# Mutating a nanobody against a Neisseria DUF4265 domain-containing protein

Target, the DUF4265 domain-containing protein from Neisseria: MKSKLTVVYYDLESNIAEEILSGNIMPDGNFLIQEIPLFAPNLALNDIVAIEREDKMLFFDHLIKASGNTTINIVVLDHFPKDLLAAIEEHSGKIRKNGENYLSVNFPPKKYNSDLKGILNRYEEANILSYREACLGFS

Starting nanobody, numbered sequentially along the chain: QVQLVESGGGLVQVGGSLRLSCVVSGSFFSYATAGWYRQAPGKRREMVADITTKGITTYAGSVKGRFTISRDNAKKTSYLQMNNVKPEDTGVYYCRLRIFGAYWGQGTQVTVSS

Modelled complex:
Amino acid sequence: MKSKLTVVYYDLESNIAEEILSGNIMPDGNFLIQEIPLFAPNLALNDIVAIEREDKMLFFDHLIKASGNTTINIVVLDHFPKDLLAAIEEHSGKIRKNGENYLSVNFPPKKYNSDLKGILNRYEEANILSYREACLGFS
Amino acid sequence: QVQLVESGGGLVQVGGSLRLSCVVSGSFFSYATAGWYRQAPGKRREMVADITTKGITTYAGSVKGRFTISRDNAKKTSYLQMNNVKPEDTGVYYCRLRIFGAYWGQGTQVTVSS
């Protein structure tokens, strides 16, 4: 039931990398992702994915059903702006941190919009943060 | 603000050695691919060397075996050791960091004289 999924992906440096995500094996044998992805691209919280088993490990195979959630990755270059935090909260965003400078943010369907993109772009242009849209959900 | 500060450039004789350094202002350095690029007068900026977050190195063919890139994440510094320099190595050398986007230093002049 409760399990770990290994996602093998090519990172931004074109190296093979792994990320382990918590979730549940569903009655149909698919895997429900229940953790915000940190690094693996094109995946989001509550995505349902097909898996392959190997040596008691579960490996991501392909997407079955998109949750519609958006995953935004942020590296803090200077400081994390307070108005960005407020905007994330106003848009029902949930933050998963990795170390001091890395955040992965989940937004529910229709919550990641042009207002939030505008804030992110302004801080990126000012070299306050660097960000990417790792998985775009439903608008 | 993000600062990438190059040092170590200058005049060097053909066959000589020079070491470039790039000190980065933030601990985000450990998330970045570090690199050195160069631009000679009238030419486009070209990659010289890259080093990944995991320490994997890649070199332009023209410098392979002569130049060595390294990094020290604790000091937030990348290094370019230039050995057996040639006249064609003359140019402005730029420190580059790549995370989701690219961040550049102001450049340091290297001039190879005979």

All structures and binding effects described here were computed, not measured.

## 1. T33I and T52Y

The T33I/T52Y mutant was predicted to bind worse than the starting nanobody. In CDR1, T33 had hydrogen-bonded to target E13, whereas isoleucine, lacking a hydroxyl, could only rest against it. In CDR2, Y52 touched E13 just as threonine had. The lost bond was a plausible cause, and the starting design remained the template.

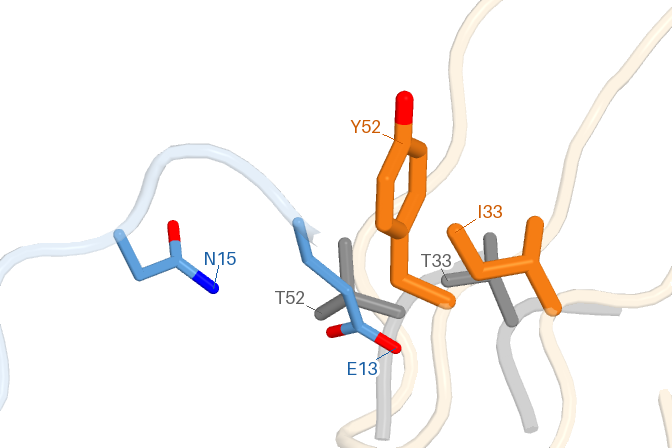
T33I and T52Y near target E13 and N15, with old side chains in gray, new ones in orange and target residues in blue. The close-ups each come from a single predicted structure, whose polar contacts are dashed; some don't hold up in repeat predictions, and the text doesn't count them.

## 2. Y31R and T52K

Y31R with T52K was predicted to be helpful. In CDR1, R31 kept the tyrosine's hydrogen bond to the target N98 backbone and its contact with N101 and Y102, while adding hydrogen bonds to the N98 and N101 side chains. K52 gained a bond to the backbone of target E13. Elsewhere, binder S27 formed hydrogen bonds to target E100 and N101, although binder T33 packed less against E13.

Long, positively charged hydrogen-bond donors probably suited these polar, acidic loops, but neither mutation could be credited alone. This mutant became the template.

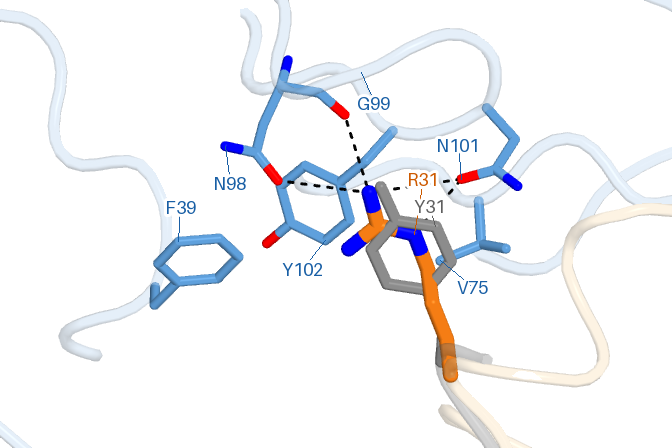
Y31R beside target N98, N101 and Y102.

## 3. R31Y and Y103E

Combining R31Y with Y103E was computed to be highly unfavorable. No reliable binding mode emerged, so only the old contacts offered clues. The reversion removed the arginine that bonded to target N98 and N101. In CDR3, Y103 had lain against target L77, N127 and S130 and hydrogen-bonded to S130, and a charged glutamate was probably a poor neighbor for the leucine. Both mutations were dropped.

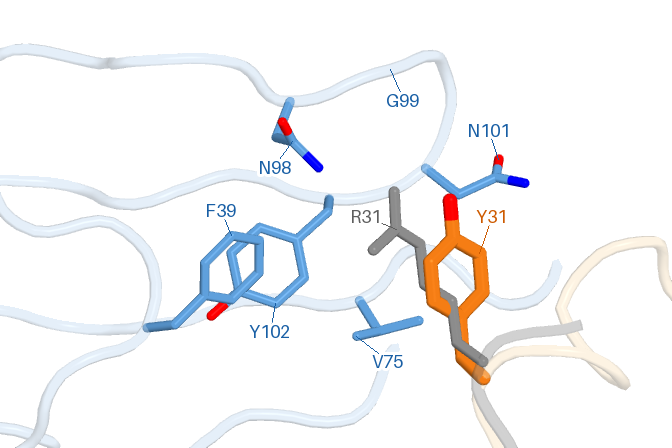
R31Y near target N98, N101 and Y102.

## 4. I99Y and F100Y

The mutant carrying I99Y and F100Y was predicted to bind far worse, and it could not be placed on the target with confidence. In the template's CDR3, I99 touched target V75, while F100 nestled among target L12, N73, I74, V75, S130, Y131 and R132. Tyrosine may have been too bulky at 99, or its hydroxyl hard to accommodate at 100. The template was unchanged.

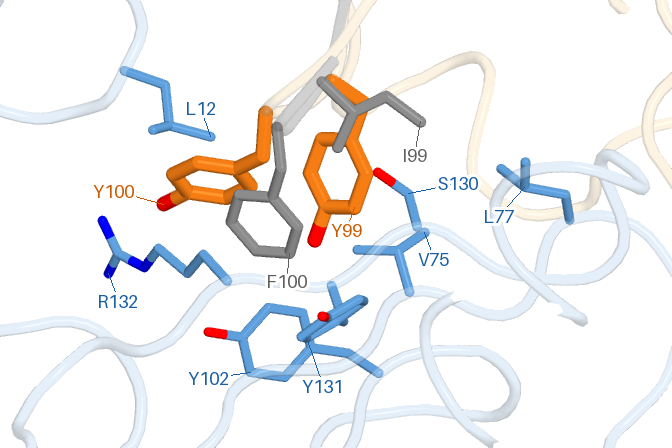
I99Y and F100Y overlaid on the template's pose, near target L12, V75, S130, Y131 and R132.

## 5. F100L and Y103L

F100L plus Y103L was predicted to be very harmful, leaving no dependable model of the complex. Leucine kept both positions hydrophobic, but it could not offer F100's broad, flat ring or Y103's hydrogen bond to target S130. This suggested that hydrophobicity alone was insufficient at one or both sites, and both aromatics stayed.

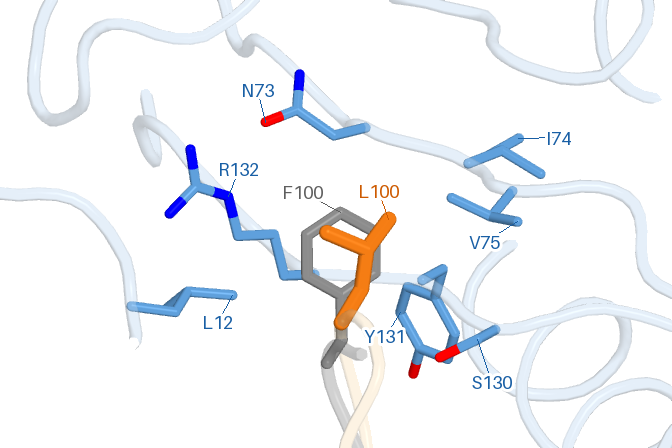
F100L among target L12, N73, I74, V75, S130, Y131 and R132.

## 6. G26Y and I99S

With G26Y and I99S, the nanobody was predicted to bind much worse, and its position on the target became uncertain. G26 in CDR1 had only grazed target L77, but a tyrosine there could have crowded or stiffened the loop. Serine at 99 offered little nonpolar surface to target V75. Either could have been responsible, and neither was kept.

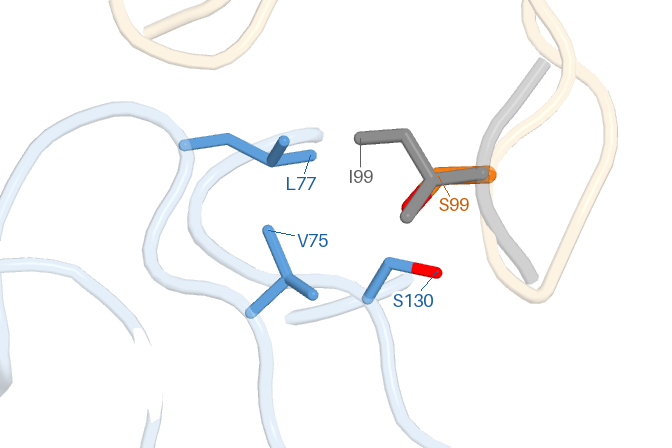
I99S near target V75, L77 and S130.

## 7. K54Q and A102T

The K54Q/A102T pair was computed to be favorable. Neither position 54 in CDR2 nor 102 in CDR3 touched the target consistently, before or after, so their own contacts did not explain the gain. The backbone of neighboring binder G101 did acquire a hydrogen bond to target S130, perhaps through a small adjustment of CDR3. Both mutations joined the template.

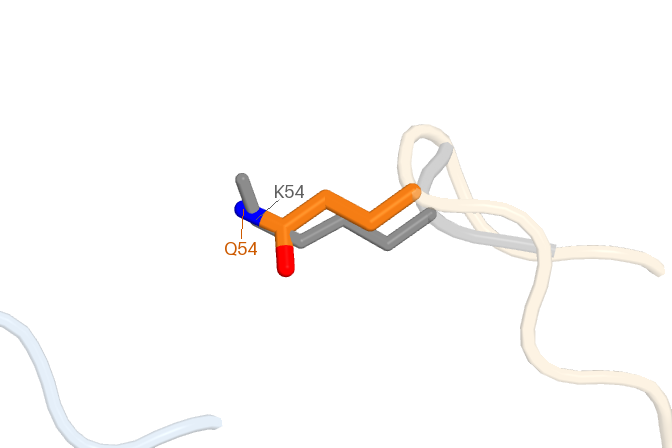
K54Q, with no target residue close enough to be drawn.

## 8. F28W and I99K

F28W together with I99K was predicted to be strongly harmful, and the modelled complex was unreliable. F28 in CDR1 had covered target V75 and L77, with I99 also resting on V75. Tryptophan may have overfilled that space, while lysine brought a charge to a hydrophobic patch. The template stayed as it was.

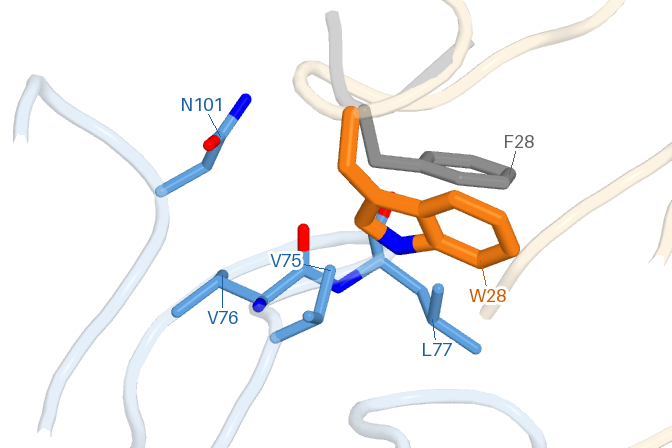
F28W overlaid on the template's pose, near target V75, V76, L77 and N101.

## 9. G101D and Y103T

The G101D/Y103T mutant was predicted to bind far worse, with no convincing docked arrangement. Both original residues had hydrogen-bonded to target S130, G101 through its backbone. Aspartate may have disfavored the backbone shape that glycine allowed, and threonine was probably too short to replace the tyrosine against target L77 and N127. The mutant was discarded.

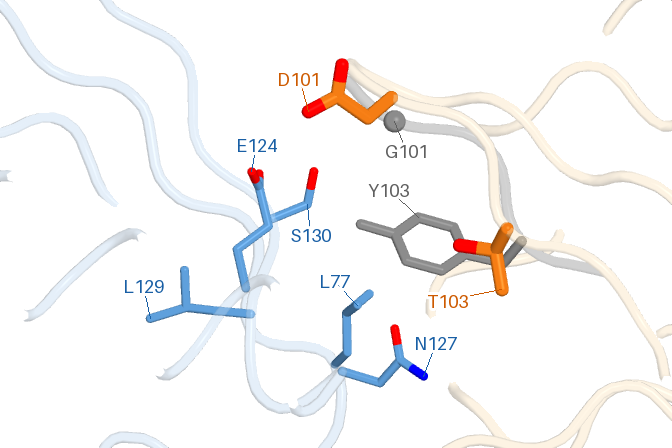
G101D and Y103T near target L77, N127 and S130.

## 10. R31Y and Y103I

Pairing R31Y with Y103I was computed to be unfavorable. Y31 still touched target N101 and Y102 but made none of the arginine's hydrogen bonds. I103 kept contact with target L77 while losing N127 and S130. The backbone bond from binder V2 to target N127 also disappeared, as did bonds from binder S27 to target E100 and N101.

The predicted penalty was smaller than for R31Y/Y103E, possibly because isoleucine suited L77 better than glutamate, although the templates differed too. R31 and Y103 were retained.

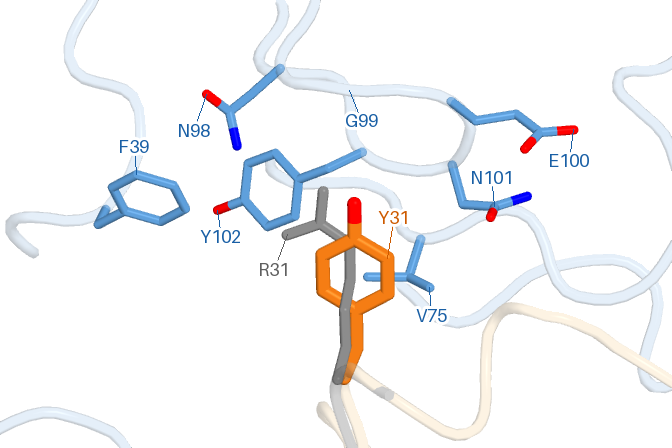
R31Y beside target N98, E100, N101 and Y102.

## 11. S27D and F100P

S27D with F100P was predicted to be severely harmful, and no trustworthy complex was obtained. S27 had hydrogen-bonded to target E100 and N101, and an aspartate could have been repelled by that glutamate. Proline removed the ring that filled the site around target V75 and Y131, and it may also have distorted CDR3. Neither was carried forward.

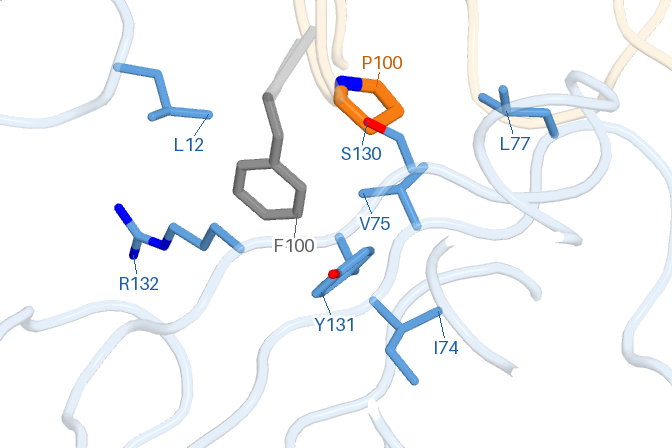
F100P overlaid on the template's pose, near target L12, I74, V75, Y131 and R132.

## 12. K52Y and T53N

The CDR2 mutant K52Y/T53N was predicted to bind much worse. Y52 still touched target E13 but lost the lysine's hydrogen bond to its backbone. N53 kept the bond from its own backbone to E13 but lost the one made by the threonine side chain. Binder S27 also let go of target E100. As in the first mutant, contact with E13 apparently could not substitute for hydrogen bonds, and the template was kept.

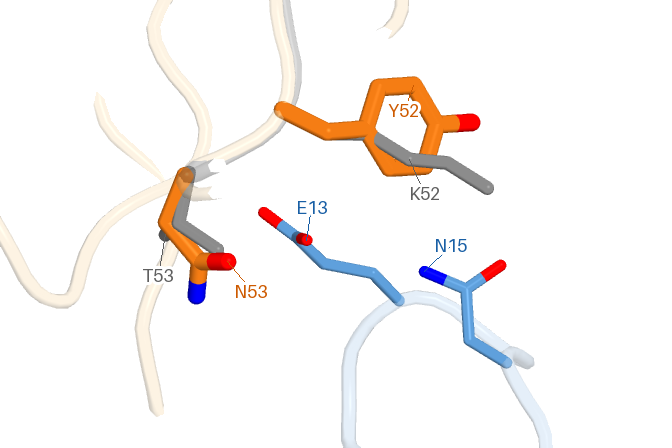
K52Y and T53N beside target E13 and N15.

## 13. R31S and T33Y

R31S combined with T33Y was computed to be very unfavorable, with the binding mode left unresolved. Serine was probably too short to reproduce the arginine's bonds to target N98 and N101. Tyrosine retained a hydroxyl at 33 but held it much farther out, likely disrupting the threonine's bond to target E13. Both were rejected.

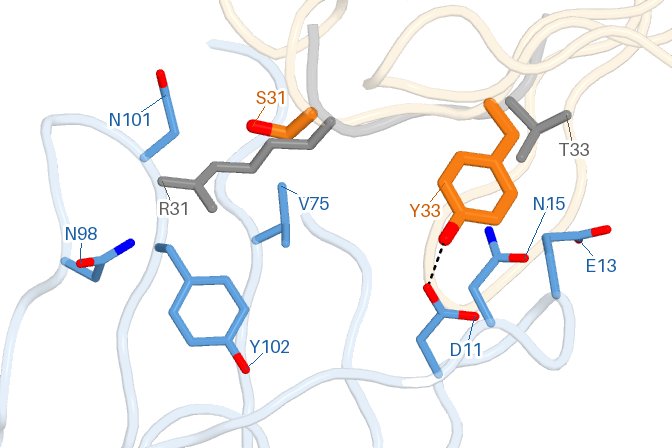
R31S and T33Y near target E13, N98, N101 and Y102.

## 14. R98K and I99V

The R98K/I99V mutant was predicted to bind better. Binder R98 had bonded to the target L12 backbone in the starting design, but it had no persistent contact in the template, and neither did K98. V99 rested on target V75 as isoleucine had, while binder V2 lost its packing against target N127.

These contacts did not account for the gain. Still, valine preserved the branched, nonpolar character that tyrosine, serine and lysine had lacked at 99. This mutant became the template.

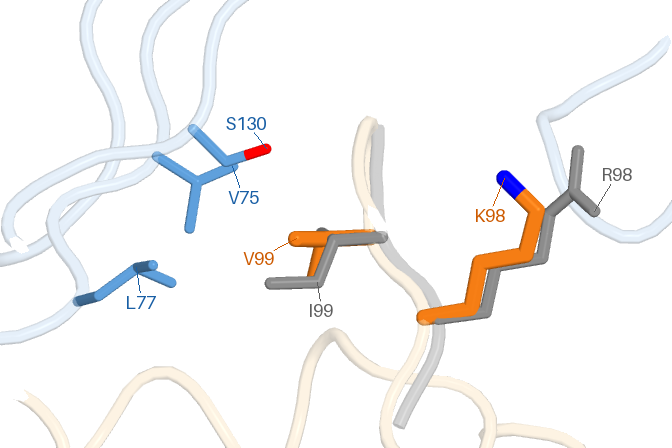
R98K and I99V near target V75, L77 and S130.

## 15. G26S and S27V

G26S with S27V was predicted to be harmful. S26 and the backbone of V27 both hydrogen-bonded to the target L77 backbone, and V27 touched target L77, D78 and N101. However, the bonds from S27 to target E100 and N101 were gone. Binder F28 traded target L77 for N101 and Y102, while binder R31 lost its bond to N101 and its contact with Y102. CDR1 seemed to have rearranged at a net cost, so the template stood.

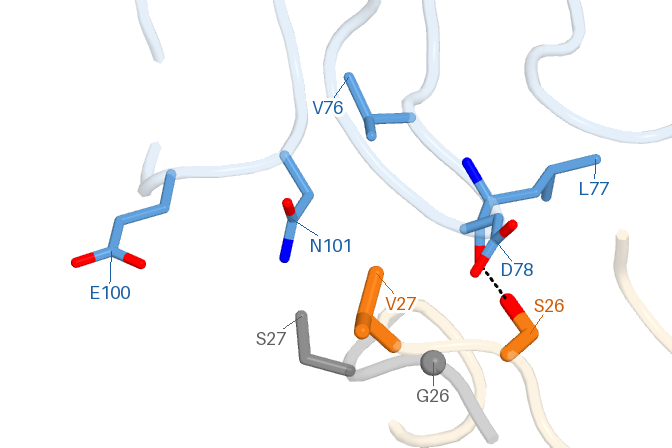
G26S and S27V near target L77, D78, E100 and N101.

## What this target wants from a binder

The best design was mutant 14, which carried Y31R, T52K, K54Q, R98K, I99V and A102T. It had a confidently modelled interface and was predicted to bind far better than the starting nanobody.

Final sequence: QVQLVESGGGLVQVGGSLRLSCVVSGSFFSRATAGWYRQAPGKRREMVADIKTQGITTYAGSVKGRFTISRDNAKKTSYLQMNNVKPEDTGVYYCRLKVFGTYWGQGTQVTVSS

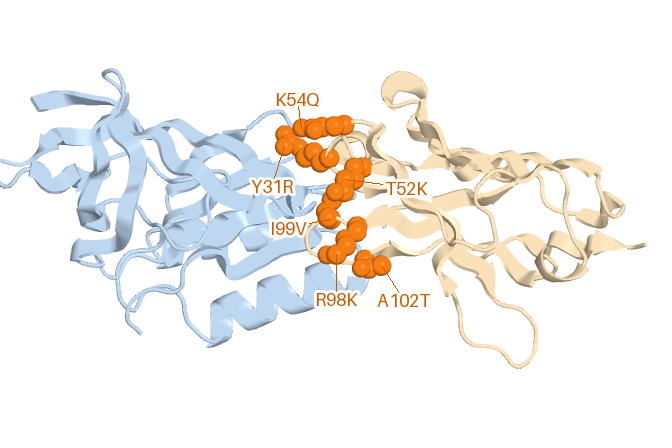
The final complex, with the target in pale blue, the binder in pale orange and side chains that differ from the start as orange spheres.

The predictions favored a hydrophobic center on the target's strands. Binder F100 filled the site around target V75 and Y131, a compact aliphatic residue at 99 touched V75, and F28 covered V75 and L77. Binder Y103 supplied both a ring against L77 and a hydroxyl for S130, which the G101 backbone also bound.

Around that center, they favored hydrogen-bond donors. Binder S27 and R31 engaged the target loop containing N98, E100 and N101, while binder T33, K52 and T53 converged on target E13.

The predictions argued against replacing F100 or Y103, putting bulky or polar residues at 99, or giving up hydrogen bonds to either target loop. Since every mutant carried paired mutations, these preferences remained inferences rather than isolated effects.